The target is a Barstar family protein from a Clostridiales bacterium.

Target sequence: MNIYLLDGKDMTNRDEAYRVIAREMNLPEWFGNNLDALYDCLSEQSKDTAVIFVNTAIAEENLGEYSEKMLACFRDAAQECGYFFKEKR

Starting minibinder: SIREERTKSGKPLLFMDLTVNGITYDVAMIIVEDEDGKQIALILVNNKFTLEIWLYEYDGIEEKIKTVEEMKKLFLQLTDEIIEFIKKIQQ

Predicted complex (target, then binder):
Amino acid sequence: MNIYLLDGKDMTNRDEAYRVIAREMNLPEWFGNNLDALYDCLSEQSKDTAVIFVNTAIAEENLGEYSEKMLACFRDAAQECGYFFKEKR
Amino acid sequence: SIREERTKSGKPLLFMDLTVNGITYDVAMIIVEDEDGKQIALILVNNKFTLEIWLYEYDGIEEKIKTVEEMKKLFLQLTDEIIEFIKKIQQ
Repeated sequence: MNIYLLDGKDMTNRDEAYRVIAREMNLPEWFGNNLDALYDCLSEQSKDTAVIFVNTAIAEENLGEYSEKMLACFRDAAQECGYFFKEKR
Repeated sequence: SIREERTKSGKPLLFMDLTVNGITYDVAMIIVEDEDGKQIALILVNNKFTLEIWLYEYDGIEEKIKTVEEMKKLFLQLTDEIIEFIKKIQQ
């Protein structure tokens, strides 16, 4: 079982948000820091995956509307691939 | 028995199996902090259900949890509450 914890407190800007996601989820070196690349990587996760994203309110404070676009990627990929995604403000 | 793993950033994850009314559940716990530094125990049951426990409000928890051994003690202290949560899932 793969449990990934993402913390919005660590996501002070877009570059840092992608750095945190790439580190915690062990994304490949060719990972592009954009929503399409994010969705592609999230869509490759197994059904044994659980992604927990805490302090999303802080991520929203730092990233604005971009945080909601990122959350949509997590929700959509988890639903498509059949794995668990939990967000907590 | 409590099993230990770590996130990529080194944050401890604890796991145990709990059997309630003949059904065995995989239970995980991780401790996170909110914006004010207050600790929350996030408990994940079978990768489907989460229980959130705000530690600063709980009797018998007067200091921040700092070590894995303290986390193990906490996990055991919370077992009755986790069992009651699982019973609600079973309904």

Every structure and outcome here reflects how a computer model sees the interface, and none comes from an experiment.

What does D26P, in the binder's third strand, do to the starting design?

Prediction: It is beneficial, and this design becomes the incumbent, the best so far and the basis for further mutations. D26 only grazes the target's M1, whereas proline rests against it. Closer contact with that nonpolar side chain may explain the gain.

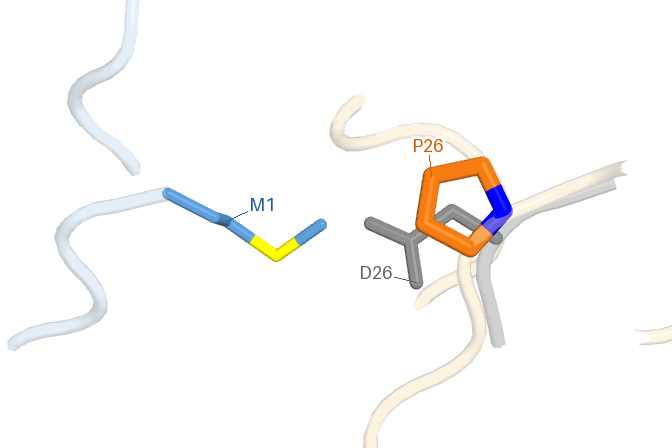
D26P beside target M1, with the old side chain gray, the new one orange and target residues blue. Each close-up shows one of several predicted models, with close polar atoms joined by dashes; only those that persist from model to model count as bonds in the text.

How do K11I in strand 2 and V32I and E33P in strand 3 fare together?

Prediction: A gain, and all three are kept. I11 retains lysine's contact with target L5, without the charge. Position 32 trades target L5 for I52 while still touching V54. P33 meets V54 too, replacing backbone hydrogen bonds to target K9 and N55. Binder E35 also leaves the similarly charged target E61. A better nonpolar match is plausible, but no single mutation can be credited.

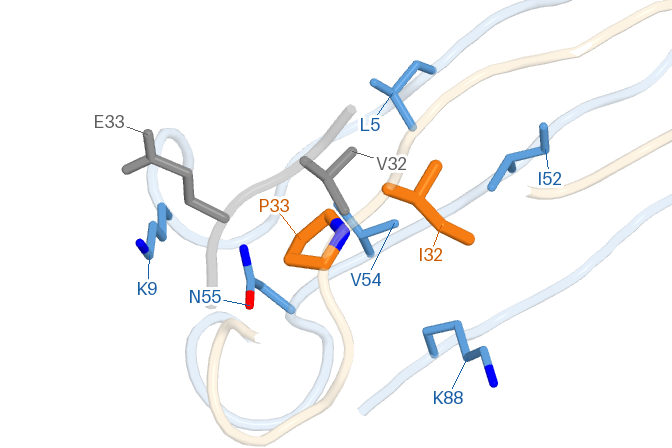
V32I and E33P with target L5, K9, I52, V54, N55 and K88.

What follows from P26E?

Prediction: The mutation is neutral, so proline stays. Glutamate also lies against target M1. This suggests that the earlier gain has more to do with reaching M1 than with proline's rigidity or the removal of a negative charge.

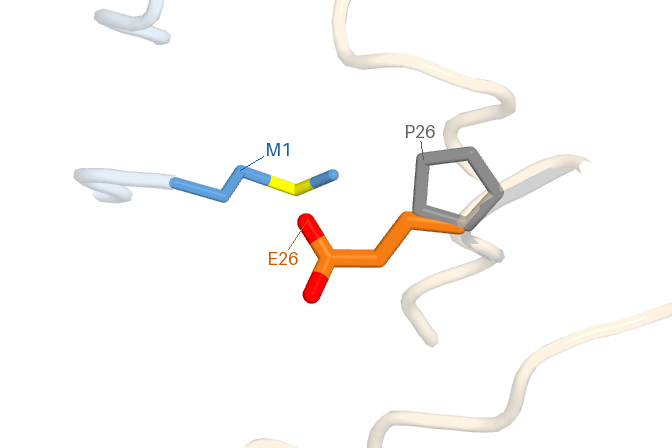
P26E beside target M1.

How does the binder respond to E52R in strand 5?

Prediction: A large loss. In the incumbent, E52 forms salt bridges with target K86 and K88, but the mutant cannot be placed on the target with confidence. Bringing a positive charge to two lysines probably turns attraction into repulsion.

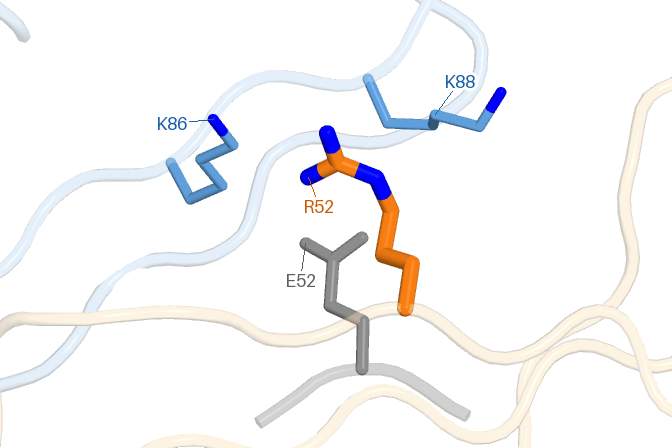
E52R with target K86 and K88.

What is the effect of A28G in strand 3?

Prediction: It is beneficial and joins the incumbent. Alanine and glycine both merely brush target M1 and I3, so local contacts do not explain the result. Elsewhere, binder I40 reaches target K88 and binder N47 hydrogen-bonds to the backbone of target N2, perhaps reflecting a small adjustment in fit.

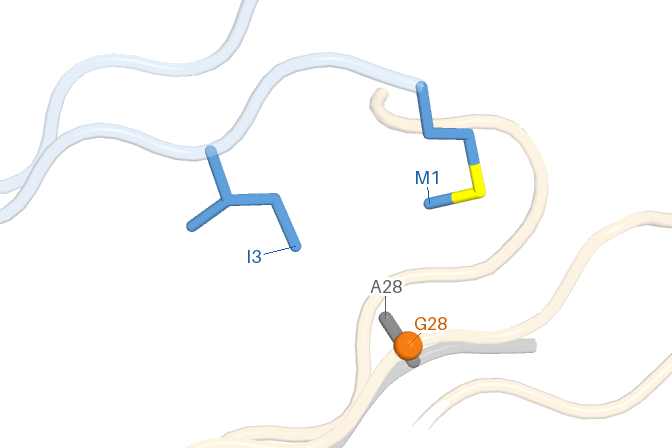
A28G near target M1 and I3.

What about combining S9M in a loop, F15L in strand 2 and P33V in strand 3?

Prediction: The set is strongly deleterious, leaving no reliable binding pose. In the incumbent, S9 hydrogen-bonds to target E24, F15 covers target M1 and I3, and P33 touches target V54. Methionine lacks serine's hydroxyl and leucine offers less surface than phenylalanine, but their effects cannot be separated from that of P33V.

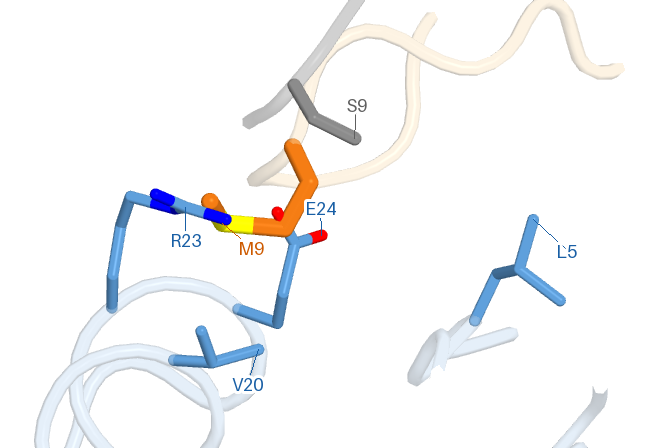
S9M overlaid on the incumbent's pose, with target L5, V20, R23 and E24.

Where does V27S, in strand 3, leave the design?

Prediction: At a large loss, with its placement on the target uncertain. V27 has only a glancing contact with target M1, too little to explain this. Valine suits β-strands and may support the binder's own fold in a way that small, polar serine cannot.

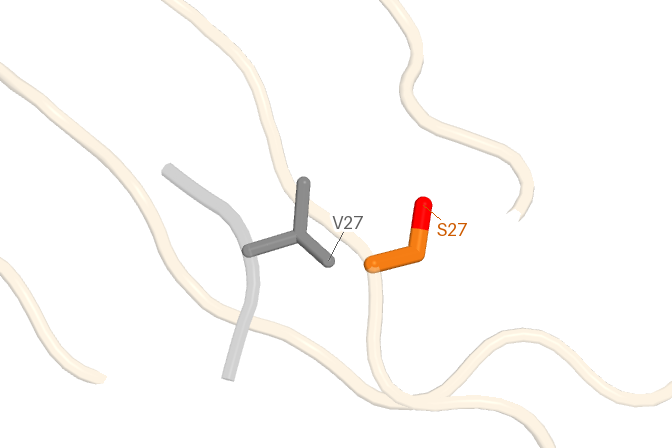
V27S overlaid on the incumbent's pose, with no target residue near enough to draw.

How does the loop mutation K8W compare with the incumbent?

Prediction: It is neutral and is not adopted. Both side chains lie against target R23 and E24. Lysine's hydrogen bond to target N26 gives way to a backbone hydrogen bond with E24, and the large ring brings no net advantage.

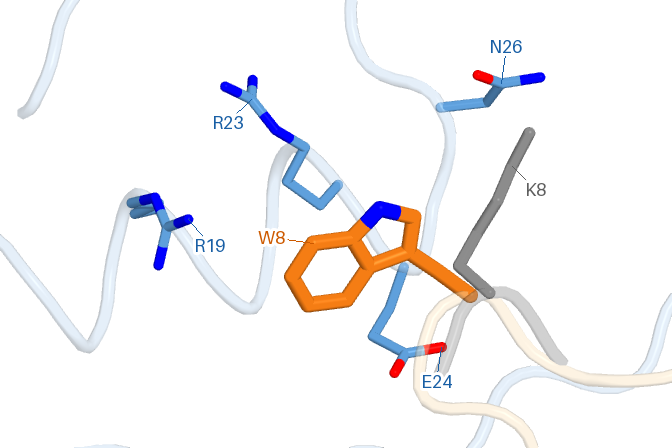
K8W with target R19, R23, E24 and N26.

What does N46M do in strand 4?

Prediction: A gain, making this the new incumbent. N46 has no lasting target contact, while methionine reaches target M1 and D48. Its flexible, nonpolar chain probably suits the surface around M1. Binder L44 also meets M1 as P26 and N47 lose their contacts with it. Farther away, binder D34 gains a salt bridge to target K88, and P33 leaves target V54.

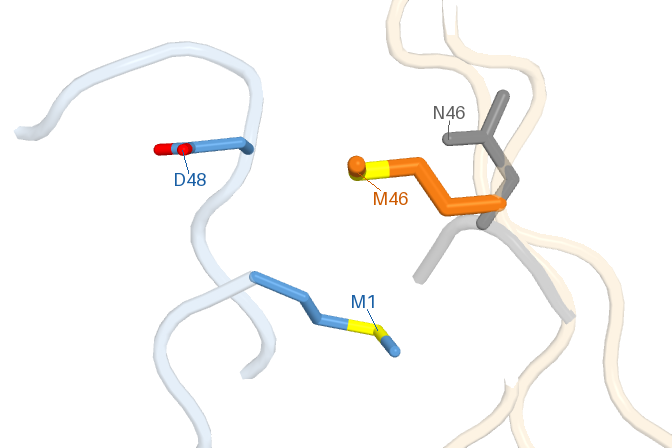
N46M with target M1 and D48.

And T7G, in strand 1?

Prediction: It is deleterious. Threonine lightly touches target L5 and E24, glycine makes no persistent contact, and binder D34 loses some contact with target K88. Glycine's flexibility may also loosen the adjoining binder loop that carries K8 and S9.

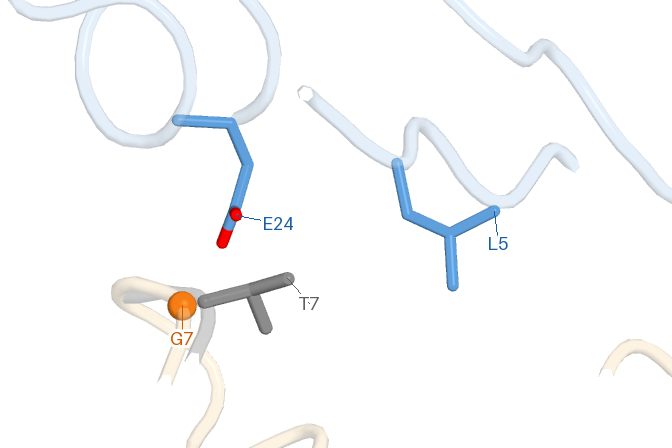
T7G near target L5 and E24.

What comes of I23V in strand 3?

Prediction: No real change, so isoleucine remains. Neither residue stays in contact with the target, and both are branched, nonpolar residues suited to a strand.

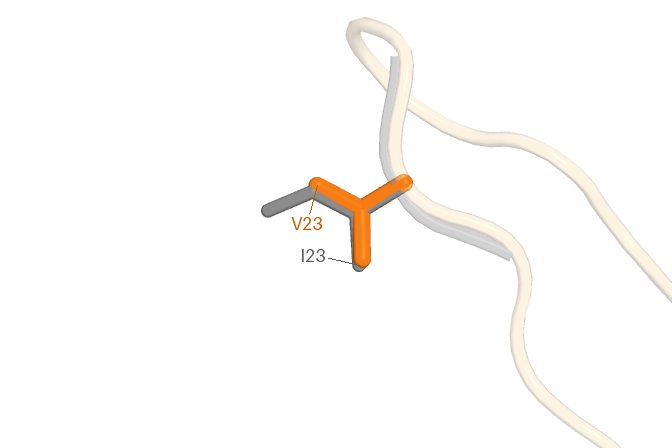
I23V, with no target residue near enough to draw.

How does reversing a loop charge with K66E turn out?

Prediction: It is neutral, and K66 is retained. Neither side chain engages the target consistently, which probably explains why this reversal matters so much less than E52R.

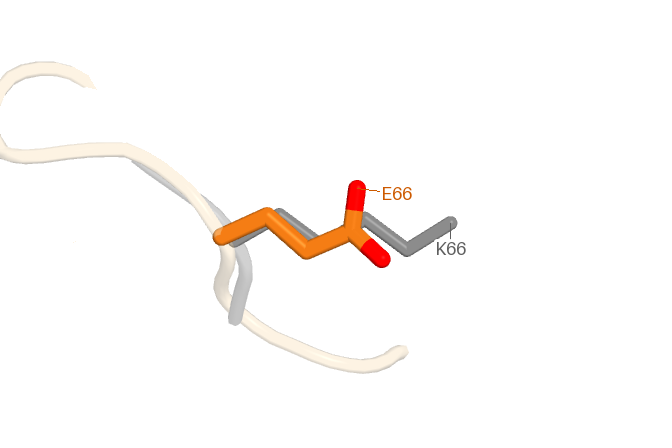
K66E, with no target residue near enough to draw.

What happens with I30W in strand 3?

Prediction: The loss is large. I30 sits against target L5, whereas tryptophan spans I3, L5 and I52, and the binder shifts. Despite new contacts elsewhere, binder I11 loses target L5, L13 loses I3, and K8 loses its hydrogen bond to N26. The bulky ring seems to gain its contacts at its neighbors' expense.

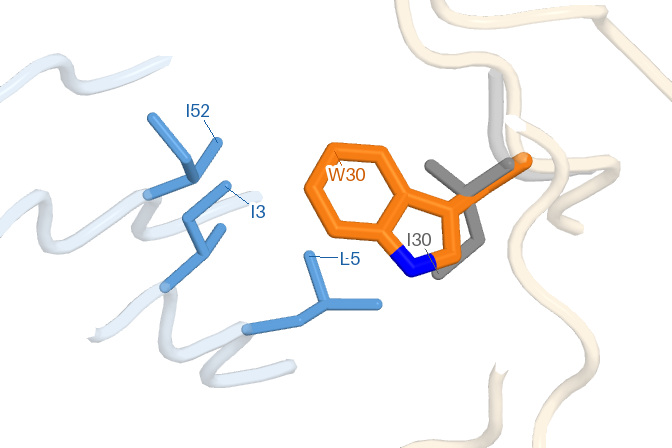
I30W with target I3, L5 and I52, the old binder overlaid on the new pose.

What is the joint effect of K8Y in the loop, G28Y in strand 3 and M46F in strand 4?

Prediction: Strongly deleterious, with no dependable pose. In the incumbent, K8 meets target R23, E24 and N26, G28 skims M1 and I3, and M46 contacts M1 and D48. Since position 8 accepts tryptophan, crowding near M1 by the other two rings is a reasonable guess, though none is tested alone.

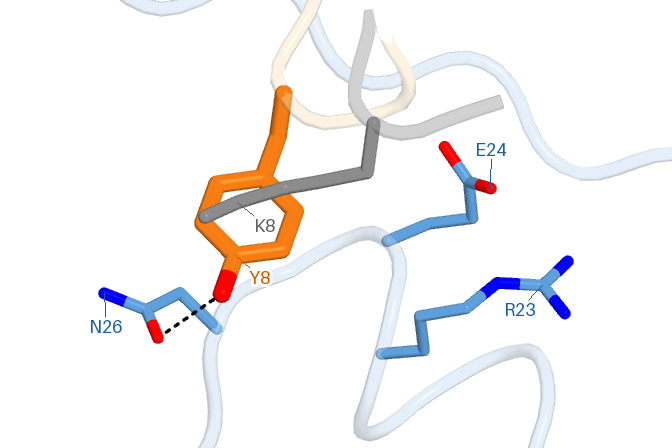
K8Y with target R23, E24 and N26.

How does P33W perform in strand 3?

Prediction: A loss. Proline now just grazes target N55 and K88, and tryptophan finds no stable contact. Binder D34 loses its salt bridge to K88, although E57 gains one, and binder L42 leaves target K86. Proline may help by shaping the backbone that positions D34.

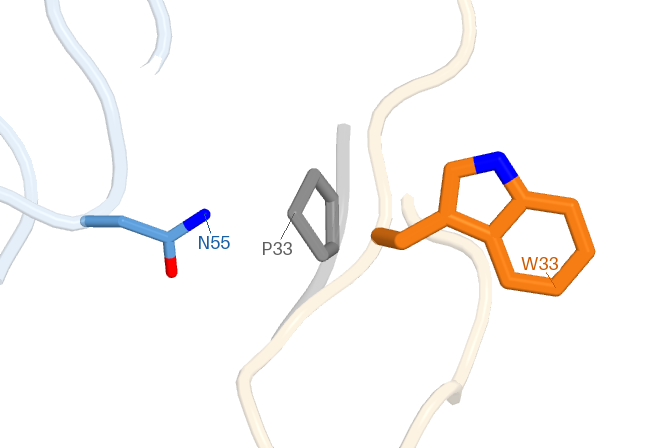
P33W near target N55.

What does the loop mutation K8E change?

Prediction: It is neutral, so lysine stays. Glutamate keeps the contacts with target R23 and E24 but lacks the hydrogen bond to N26. Neither that bond nor a positive charge appears essential.

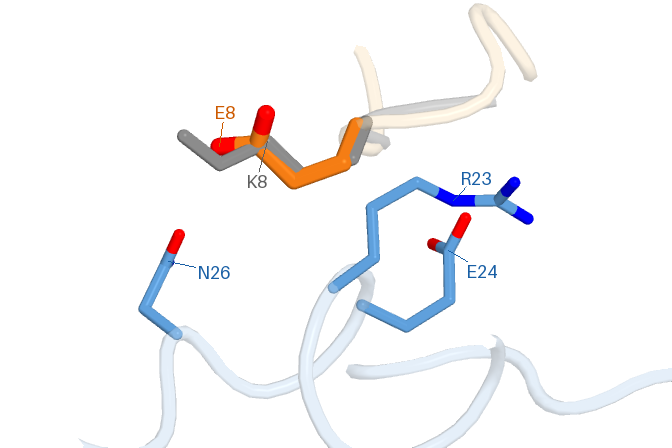
K8E with target R23, E24 and N26.

What results from S9R in the loop together with I30F in strand 3 and L42I in strand 4?

Prediction: A large loss. R9 gives up serine's side-chain hydrogen bond to target E24, keeping the backbone one and adding salt bridges to target D7 and D10. F30 spreads from target L5 onto I3 and I52, while I42 loses leucine's contacts with target I52 and K86. The binder's D34–K88 and E57–K86 salt bridges to the target disappear as E57 switches to K88. The resemblance to I30W makes the ring a suspect, but any of the three could contribute.

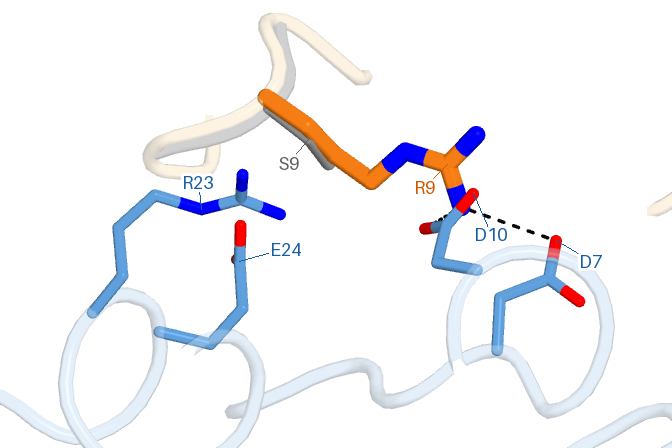
S9R with target D7, D10, R23 and E24.

How does K8R fare in the loop?

Prediction: Neutral, leaving the incumbent in place. Arginine, also long and positive, reproduces lysine's contacts with target R23 and E24 and its hydrogen bond to N26.

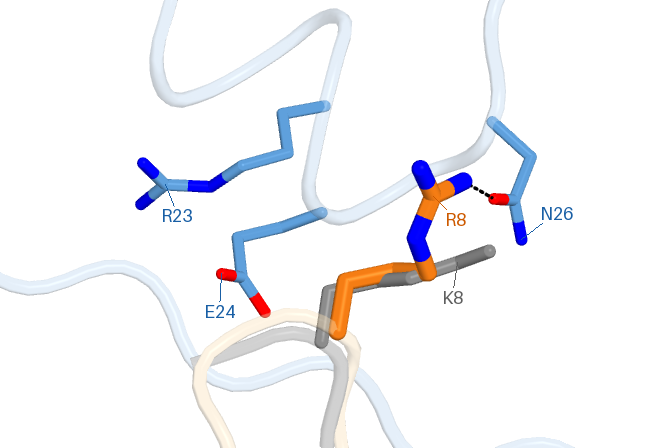
K8R with target R23, E24 and N26.

The best design overall carries K11I, D26P, A28G, V32I, E33P and N46M. It is predicted to be a large gain over the start, with a confidently modelled interface.

Final sequence: SIREERTKSGIPLLFMDLTVNGITYPVGMIIIPDEDGKQIALILVMNKFTLEIWLYEYDGIEEKIKTVEEMKKLFLQLTDEIIEFIKKIQQ

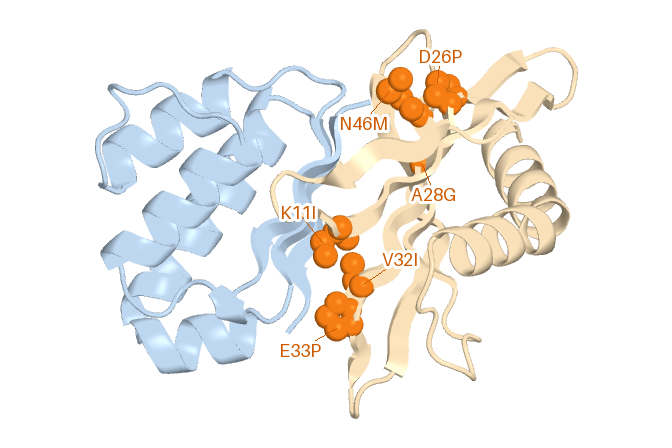
The final complex, with the target pale blue, the binder pale orange and side chains that differ from the start as orange spheres.

The predictions favor a closely fitted nonpolar sheet against target M1, I3, L5, I52, V54 and F84. Binder I11 and I30 cover L5, while L13, F15 and L44 cover I3. I32 meets V54, L42 meets I52, and I53 and L55 join L44 at F84. Flexible M46 adds contact at M1, and glycine is preferred to alanine at nearby position 28.

Around this patch, the predictions favor acidic partners for target K86 and K88, supplied by binder E57 and D34 in the final model and by E52 earlier. Binder S9 hydrogen-bonds to target E24, and both of its replacements occur in losing combinations. Position 8 accepts long side chains of either charge or an aromatic ring.

The models argue against arginine at binder position 52, bulky rings at 30 and 33, and replacing T7 with glycine or V27 with serine. Extra contacts at one position appear to be of little value when they displace the surrounding ones.